# Nanobody side chains against a DUF1127 protein

The target was a DUF1127 domain-containing protein from Rhodobacterales, and the sequence used may represent just one domain. The site was mostly helical, with some loop residues, and mixed nonpolar side chains with polar and charged ones.

Target sequence: MAAAHQISAVSVASPAGILDALMVKFTRYRMYRKTVSELSALSGHDLADLGLHRSEIQRVAYQAAYENN

Starting nanobody (VHH): EVQLVESGGGLVQAGGSLRLSCAASGFTGDFFNPYWYRQAPGKQRVVVASILWTLYALYSNSVKGRFTISRDNAKNTVYLQMNSLKPEDTAVYYCARNGYGRGDSVTHWGQGTQVTVSS

In silico complex, binder last:
Amino acid sequence: MAAAHQISAVSVASPAGILDALMVKFTRYRMYRKTVSELSALSGHDLADLGLHRSEIQRVAYQAAYENN
Amino acid sequence: EVQLVESGGGLVQAGGSLRLSCAASGFTGDFFNPYWYRQAPGKQRVVVASILWTLYALYSNSVKGRFTISRDNAKNTVYLQMNSLKPEDTAVYYCARNGYGRGDSVTHWGQGTQVTVSS
């Protein structure tokens, strides 16, 4: 005697789609960190020439990696 | 090896325009943030522009509003459009890549391209 159970096929986001989203997030983080490192390596003279103070490095790097089109 | 090749320099009249190019090759898996420098005769080399991740441009006060930096990711090439040129813009222009954690601000230089602005 077989009992009938309602089993719904659960549709979830594909593993490929989830992996793509993680890769985009990881790539932007790598861009951010690389930019922080590069700007931090500039001399104070080079930073000042570009209109930057060292206190702005993280903000500028974040804008470059995440906020501009 | 990483190579940077500048081009587009030349002689131009004051008020004229010129577009410099920097072609980069030899980058494996790395992001490239170019920095444009210039060195006038008898003067120190100074930074004039940079473009970060193609979306964020930085300029020195001496060139803001006159120079525009851009990049073509497909060609791994960066451009510096120089408008309203003045005699004081006369210099050798270098494309450079900034170095990681080595104490140097730049690890790779191009050979430079001469820009001469006549009055």

Every structure and binding effect described here was computed, and none was measured. Numbering runs sequentially along each chain and follows no antibody scheme. Each round tested one mutation against the parent sequence, meaning the best design up to that point.

## CDR1 and the far end of CDR2

In round 1, Y35M in CDR1 was predicted to be harmless. Methionine lay against target Leu42, as tyrosine had, but the nanobody shifted. Binder Asn33 lost its hydrogen bond to target Glu38, the backbone of binder Trp53 formed one instead, and binder Leu52 reached target Glu38 and Leu39. These changes may have balanced out. As with every tie, the parent sequence was kept.

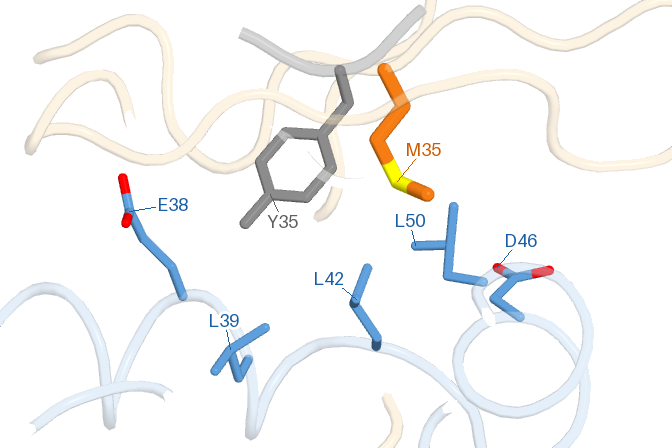
Y35M, with the old side chain gray, the new one orange, and target Glu38, Leu39, Leu42, Asp46 and Leu50 blue. Only one of the repeated predictions is pictured each time, with dashes for its possible hydrogen bonds; the description keeps to bonds found in a majority of the models.

Round 2 tried Y59D, which left predicted binding about the same. Both side chains only grazed target Asp49 and Leu50, suggesting that little depended on this position. A salt bridge appeared between binder Asp30 and target Arg30 without evident benefit.

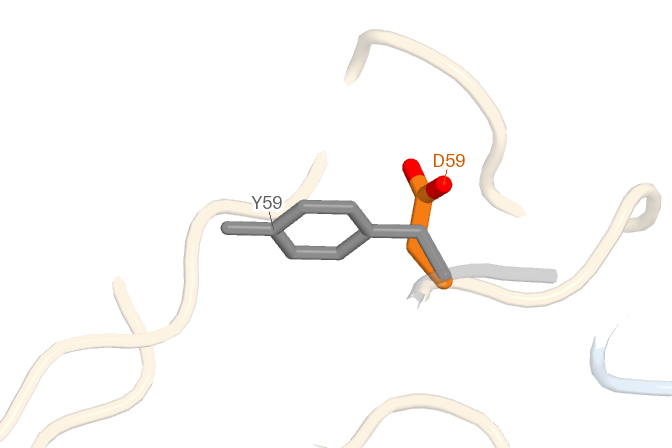
Y59D, with no target residue near enough to be drawn.

L58P, in round 3, was also predicted to be harmless. Leucine had touched target Leu50 and Leu52, whereas proline kept only Leu50. Binder Tyr56 lost its hydrogen bond to target Gln63, while binder Tyr35 gained contact with target Leu50, perhaps in compensation.

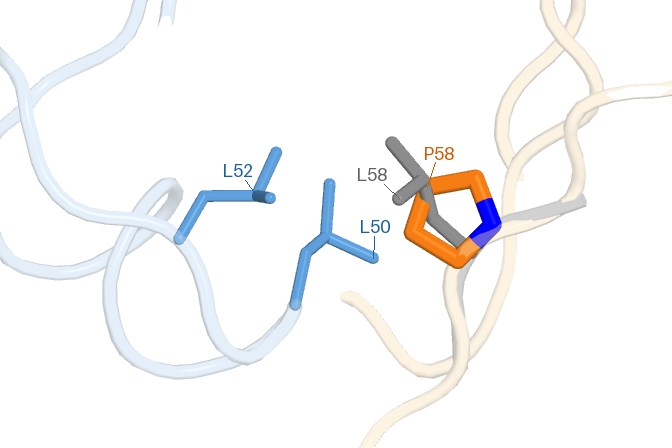
L58P beside target Leu50 and Leu52.

## CDR2 against the helices

Round 4's L52N was predicted to impair binding. Binder Leu52 had rested on target Thr35, and the variant could not be placed reliably. Asparagine is close to leucine in size but polar, so the position probably needed a nonpolar surface.

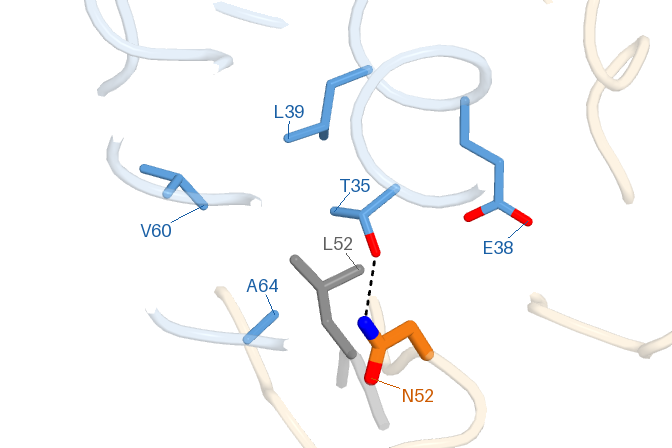
L52N among target Thr35, Glu38, Leu39, Val60 and Ala64.

In round 5, Y56A was predicted to be harmful. The tyrosine had covered target Val60, Gln63 and Ala64 and hydrogen-bonded to Gln63. The alanine variant gave no dependable model of the complex, plausibly because a methyl group was too short to cover that helix surface.

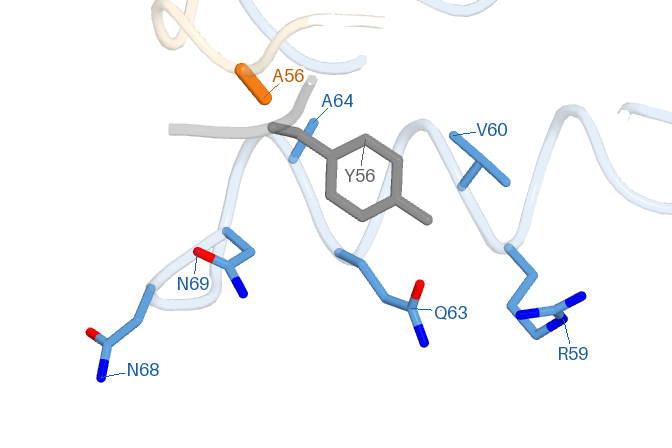
Y56A near target Val60, Gln63, Ala64 and their neighbours.

Round 6 introduced W53E, with essentially no predicted effect. Tryptophan had leaned on target Met31 and Ala64. Glutamate kept the Met31 contact and formed a salt bridge with target Lys34, which may have made up for the lost ring. Binder Val46 also met target Asp49. The starting design remained the parent sequence.

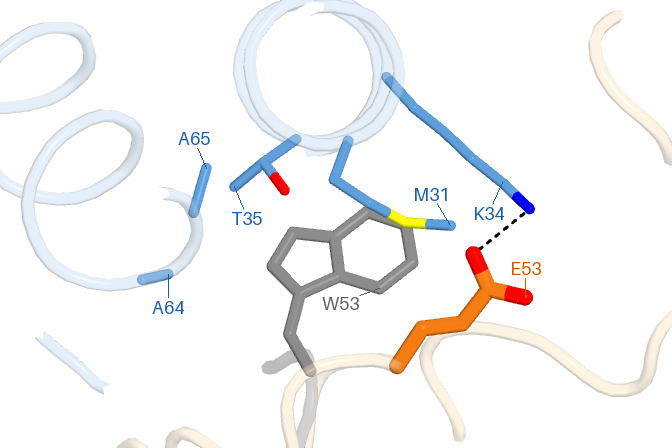
W53E with target Met31, Lys34, Thr35, Ala64 and Ala65.

## The CDR3 edge and the CDR2 face

D104G in CDR3 was predicted to improve binding in round 7, and it entered the parent sequence. Aspartate had made no consistent contact, and glycine merely brushed target Ala41, so the contacts did not explain the gain. Removing a negative charge or freeing the loop could have contributed.

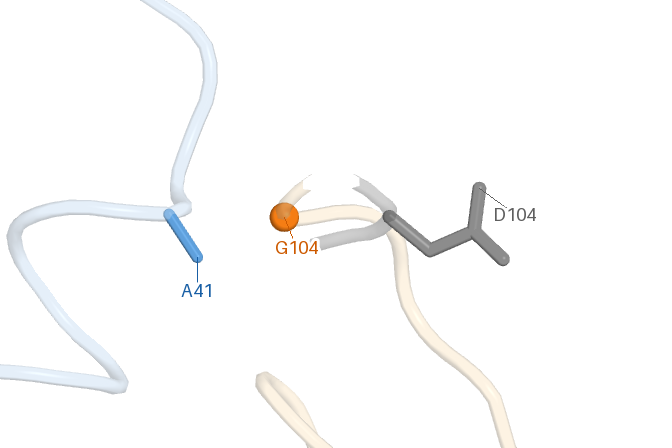
D104G near target Ala41, with the old binder laid onto the new pose.

Round 8's L58F was predicted to be very harmful. Leucine had fitted against target Leu50 and Leu52, but with phenylalanine no convincing arrangement emerged. Since the smaller proline had been tolerated, the aromatic ring was probably too bulky.

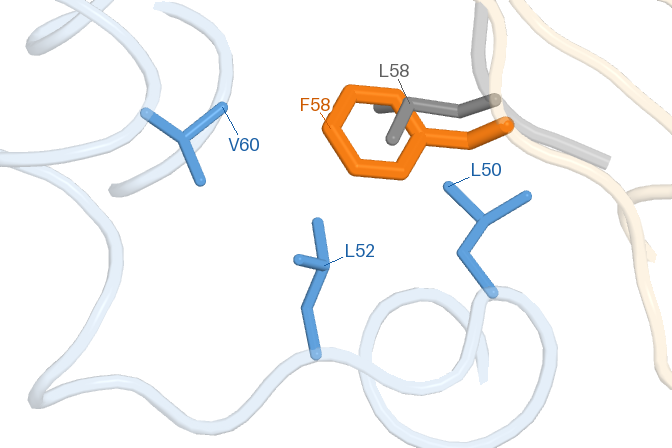
L58F beside target Leu50, Leu52 and Val60.

In round 9, T54P was predicted to be helpful and was carried forward. Threonine's hydrogen bond to target Asn69 gave way to light contact between proline and target Ala64 and Ala65, while binder Leu52 gained target Leu39. Proline restricts the backbone, so it may have held CDR2 in a shape that seated its neighbours better.

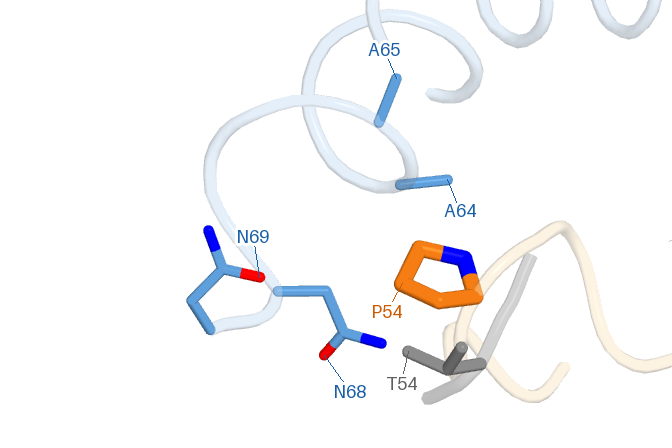
T54P with target Ala64, Ala65, Asn68 and Asn69.

G104F, in round 10, was predicted to be harmless, and glycine stayed. The faint contact with target Ala41 disappeared, and phenylalanine found no lasting partner. With such different residues doing equally well, the earlier gain more likely came from losing aspartate than from glycine's flexibility.

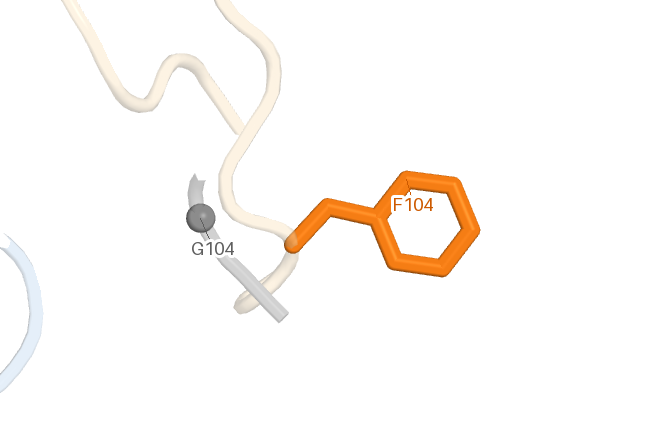
G104F, with the old binder laid onto the new pose and no target residue close enough to draw.

Predicted binding hardly moved with L55H in round 11. Leucine had only skimmed target Asn68, and histidine made no stable contact, as might be expected at the rim of an interface. The salt bridge from binder Asp30 to target Arg30 appeared again, still without a net gain.

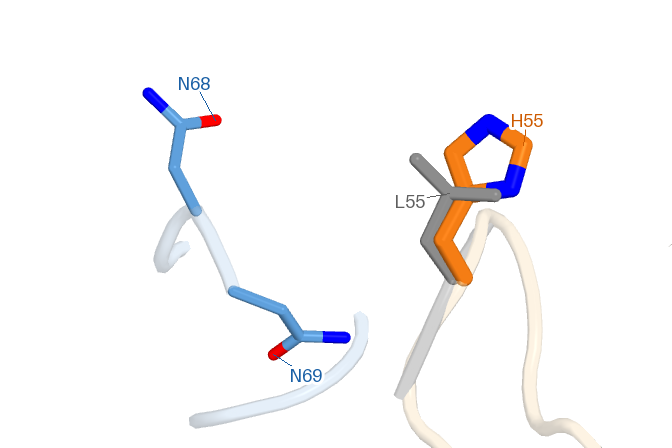
L55H near target Asn68 and Asn69.

Round 12 tested L52T, which was predicted to impair binding severely. Binder Leu52 by then spanned target Thr35, Leu39 and Ala64, whereas threonine reached only Thr35. Together with the asparagine result, this suggested a need for both leucine's reach and its hydrophobicity.

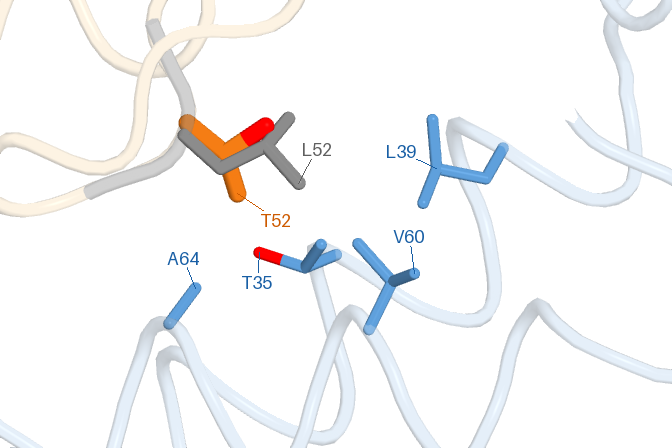
L52T facing target Thr35, Leu39, Val60 and Ala64.

In round 13, Y56L was predicted to improve binding and joined the parent sequence. Leucine stayed against target Gln63 and Ala64, giving up tyrosine's contacts with Val60 and Asn68 and its hydrogen bond to Gln63. Binder Leu52 traded target Ala64 for Val60. The backbone of binder Ser60 hydrogen-bonded to that of target Asp49, and the backbone of binder Asn98 to target Lys34. Meanwhile, binder Tyr37 lost its hydrogen bond to target Asp46, and binder Val47 left target Asp49. Leucine may have supplied the nonpolar bulk that alanine lacked while letting the interface settle better than tyrosine did.

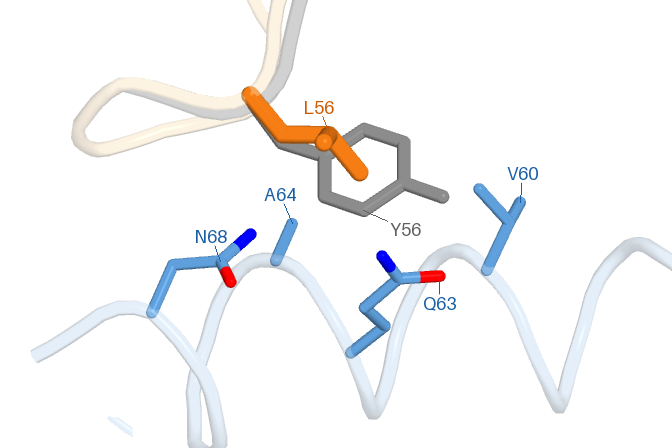
Y56L beside target Val60, Gln63, Ala64 and Asn68.

The reversal P54T, in round 14, was predicted to be strongly harmful. Proline had lightly touched target Ala64, Ala65 and Asn69, and threonine did not recover its earlier hydrogen bond. Binder Phe31, Leu52 and Trp53 lost target Thr27, Val60 and Arg28, respectively, although binder Leu52 gained target Ala64 and binder Tyr100 gained target Ser37. These scattered changes supported the idea that proline positioned the loop.

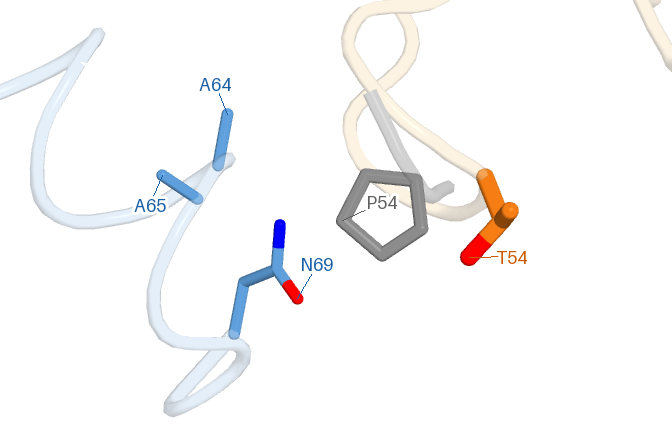
P54T with target Ala64, Ala65 and Asn69.

Round 15's W53D was predicted to impair binding greatly. Tryptophan had spread across target Thr27, Arg28, Met31 and Ala65, while aspartate scarcely reached Ala64. Binder Phe31 also lost target Thr27, and binder Leu52 lost target Val60. Glutamate had been tolerated here, but in an earlier parent sequence. Aspartate may have been too short to reach target Lys34, or the ring may have become more important since then.

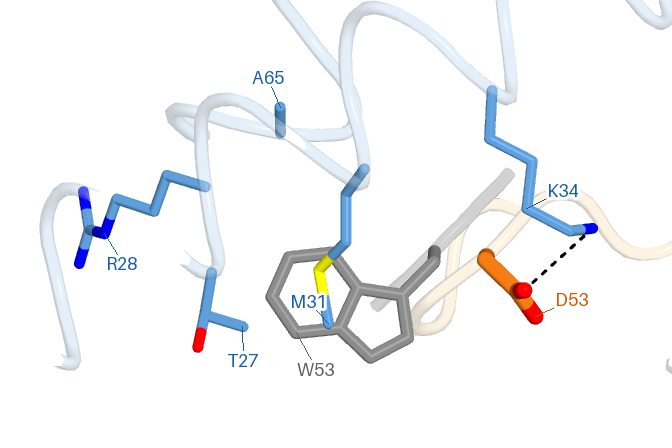
W53D among target Thr27, Arg28, Met31, Lys34 and Ala65.

## The aromatic residues of CDR1 and CDR3

In round 16, Y35E was predicted to be highly harmful. Binder Tyr35 had by this stage formed a hydrogen bond to target Glu38, and the variant had no trustworthy placement. Because uncharged methionine had been tolerated earlier, repulsion between the two carboxylates was a reasonable explanation.

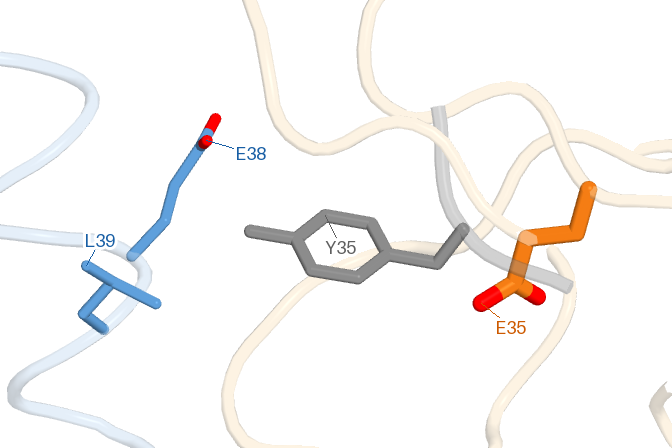
Y35E near target Glu38 and Leu39.

Y100Q made no appreciable difference to predicted binding in round 17. Tyrosine had only a glancing contact with target Lys34, and glutamine had no steady one, so there was apparently little to lose.

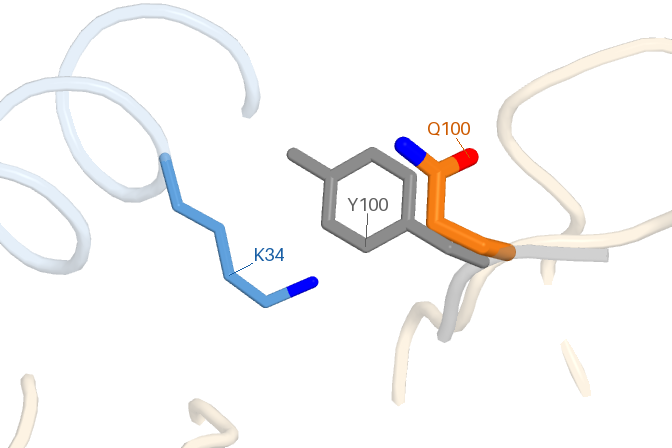
Y100Q beside target Lys34.

Round 18 tried F31Y, which was predicted to be harmless and was not kept. Both rings lay against target Thr27 and Met31, and the added hydroxyl seemed to contribute nothing.

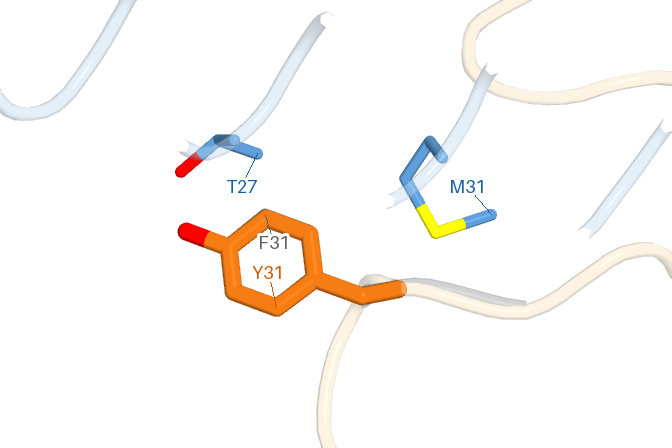
F31Y with target Thr27 and Met31.

## The whole interface

The best design was the one from round 13, carrying T54P, Y56L and D104G. It was predicted to bind far better than the starting nanobody.

Its sequence: EVQLVESGGGLVQAGGSLRLSCAASGFTGDFFNPYWYRQAPGKQRVVVASILWPLLALYSNSVKGRFTISRDNAKNTVYLQMNSLKPEDTAVYYCARNGYGRGGSVTHWGQGTQVTVSS

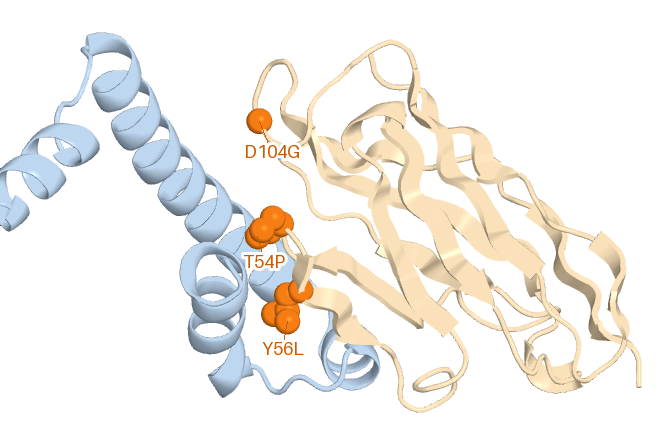
The final complex, with the target pale blue, the binder pale orange and the side chains changed by T54P, Y56L and D104G as orange spheres.

The predictions favored a nonpolar CDR2 laid across the target's helices. Binder Leu52 covered target Thr35, Leu39 and Val60, while the broad ring of binder Trp53 covered target Thr27, Arg28, Met31 and Ala65. Proline was preferred at binder position 54, probably for loop shape. A medium-sized hydrophobic residue suited position 56, against target Gln63 and Ala64, and a compact one suited position 58, against target Leu50.

Around that core, binder position 31 accepted either phenylalanine or tyrosine, and binder Val47 and Ser50 added contact with target Leu50. Uncharged polar groups met the target's charges: binder Asn33, Tyr35 and Asn98 all hydrogen-bonded to target Glu38, and the Asn98 backbone to target Lys34. Binder positions 55, 59 and 100 tolerated the mutations tried.

The predictions disfavored short or polar residues at binder position 52, threonine at 54, alanine at 56, phenylalanine at 58, glutamate at 35, and aspartate at 53 or 104. Overall, fit seemed to matter more than any single polar contact, since two helpful mutations each gave up a hydrogen bond and no variant that gained a salt bridge was predicted to bind better.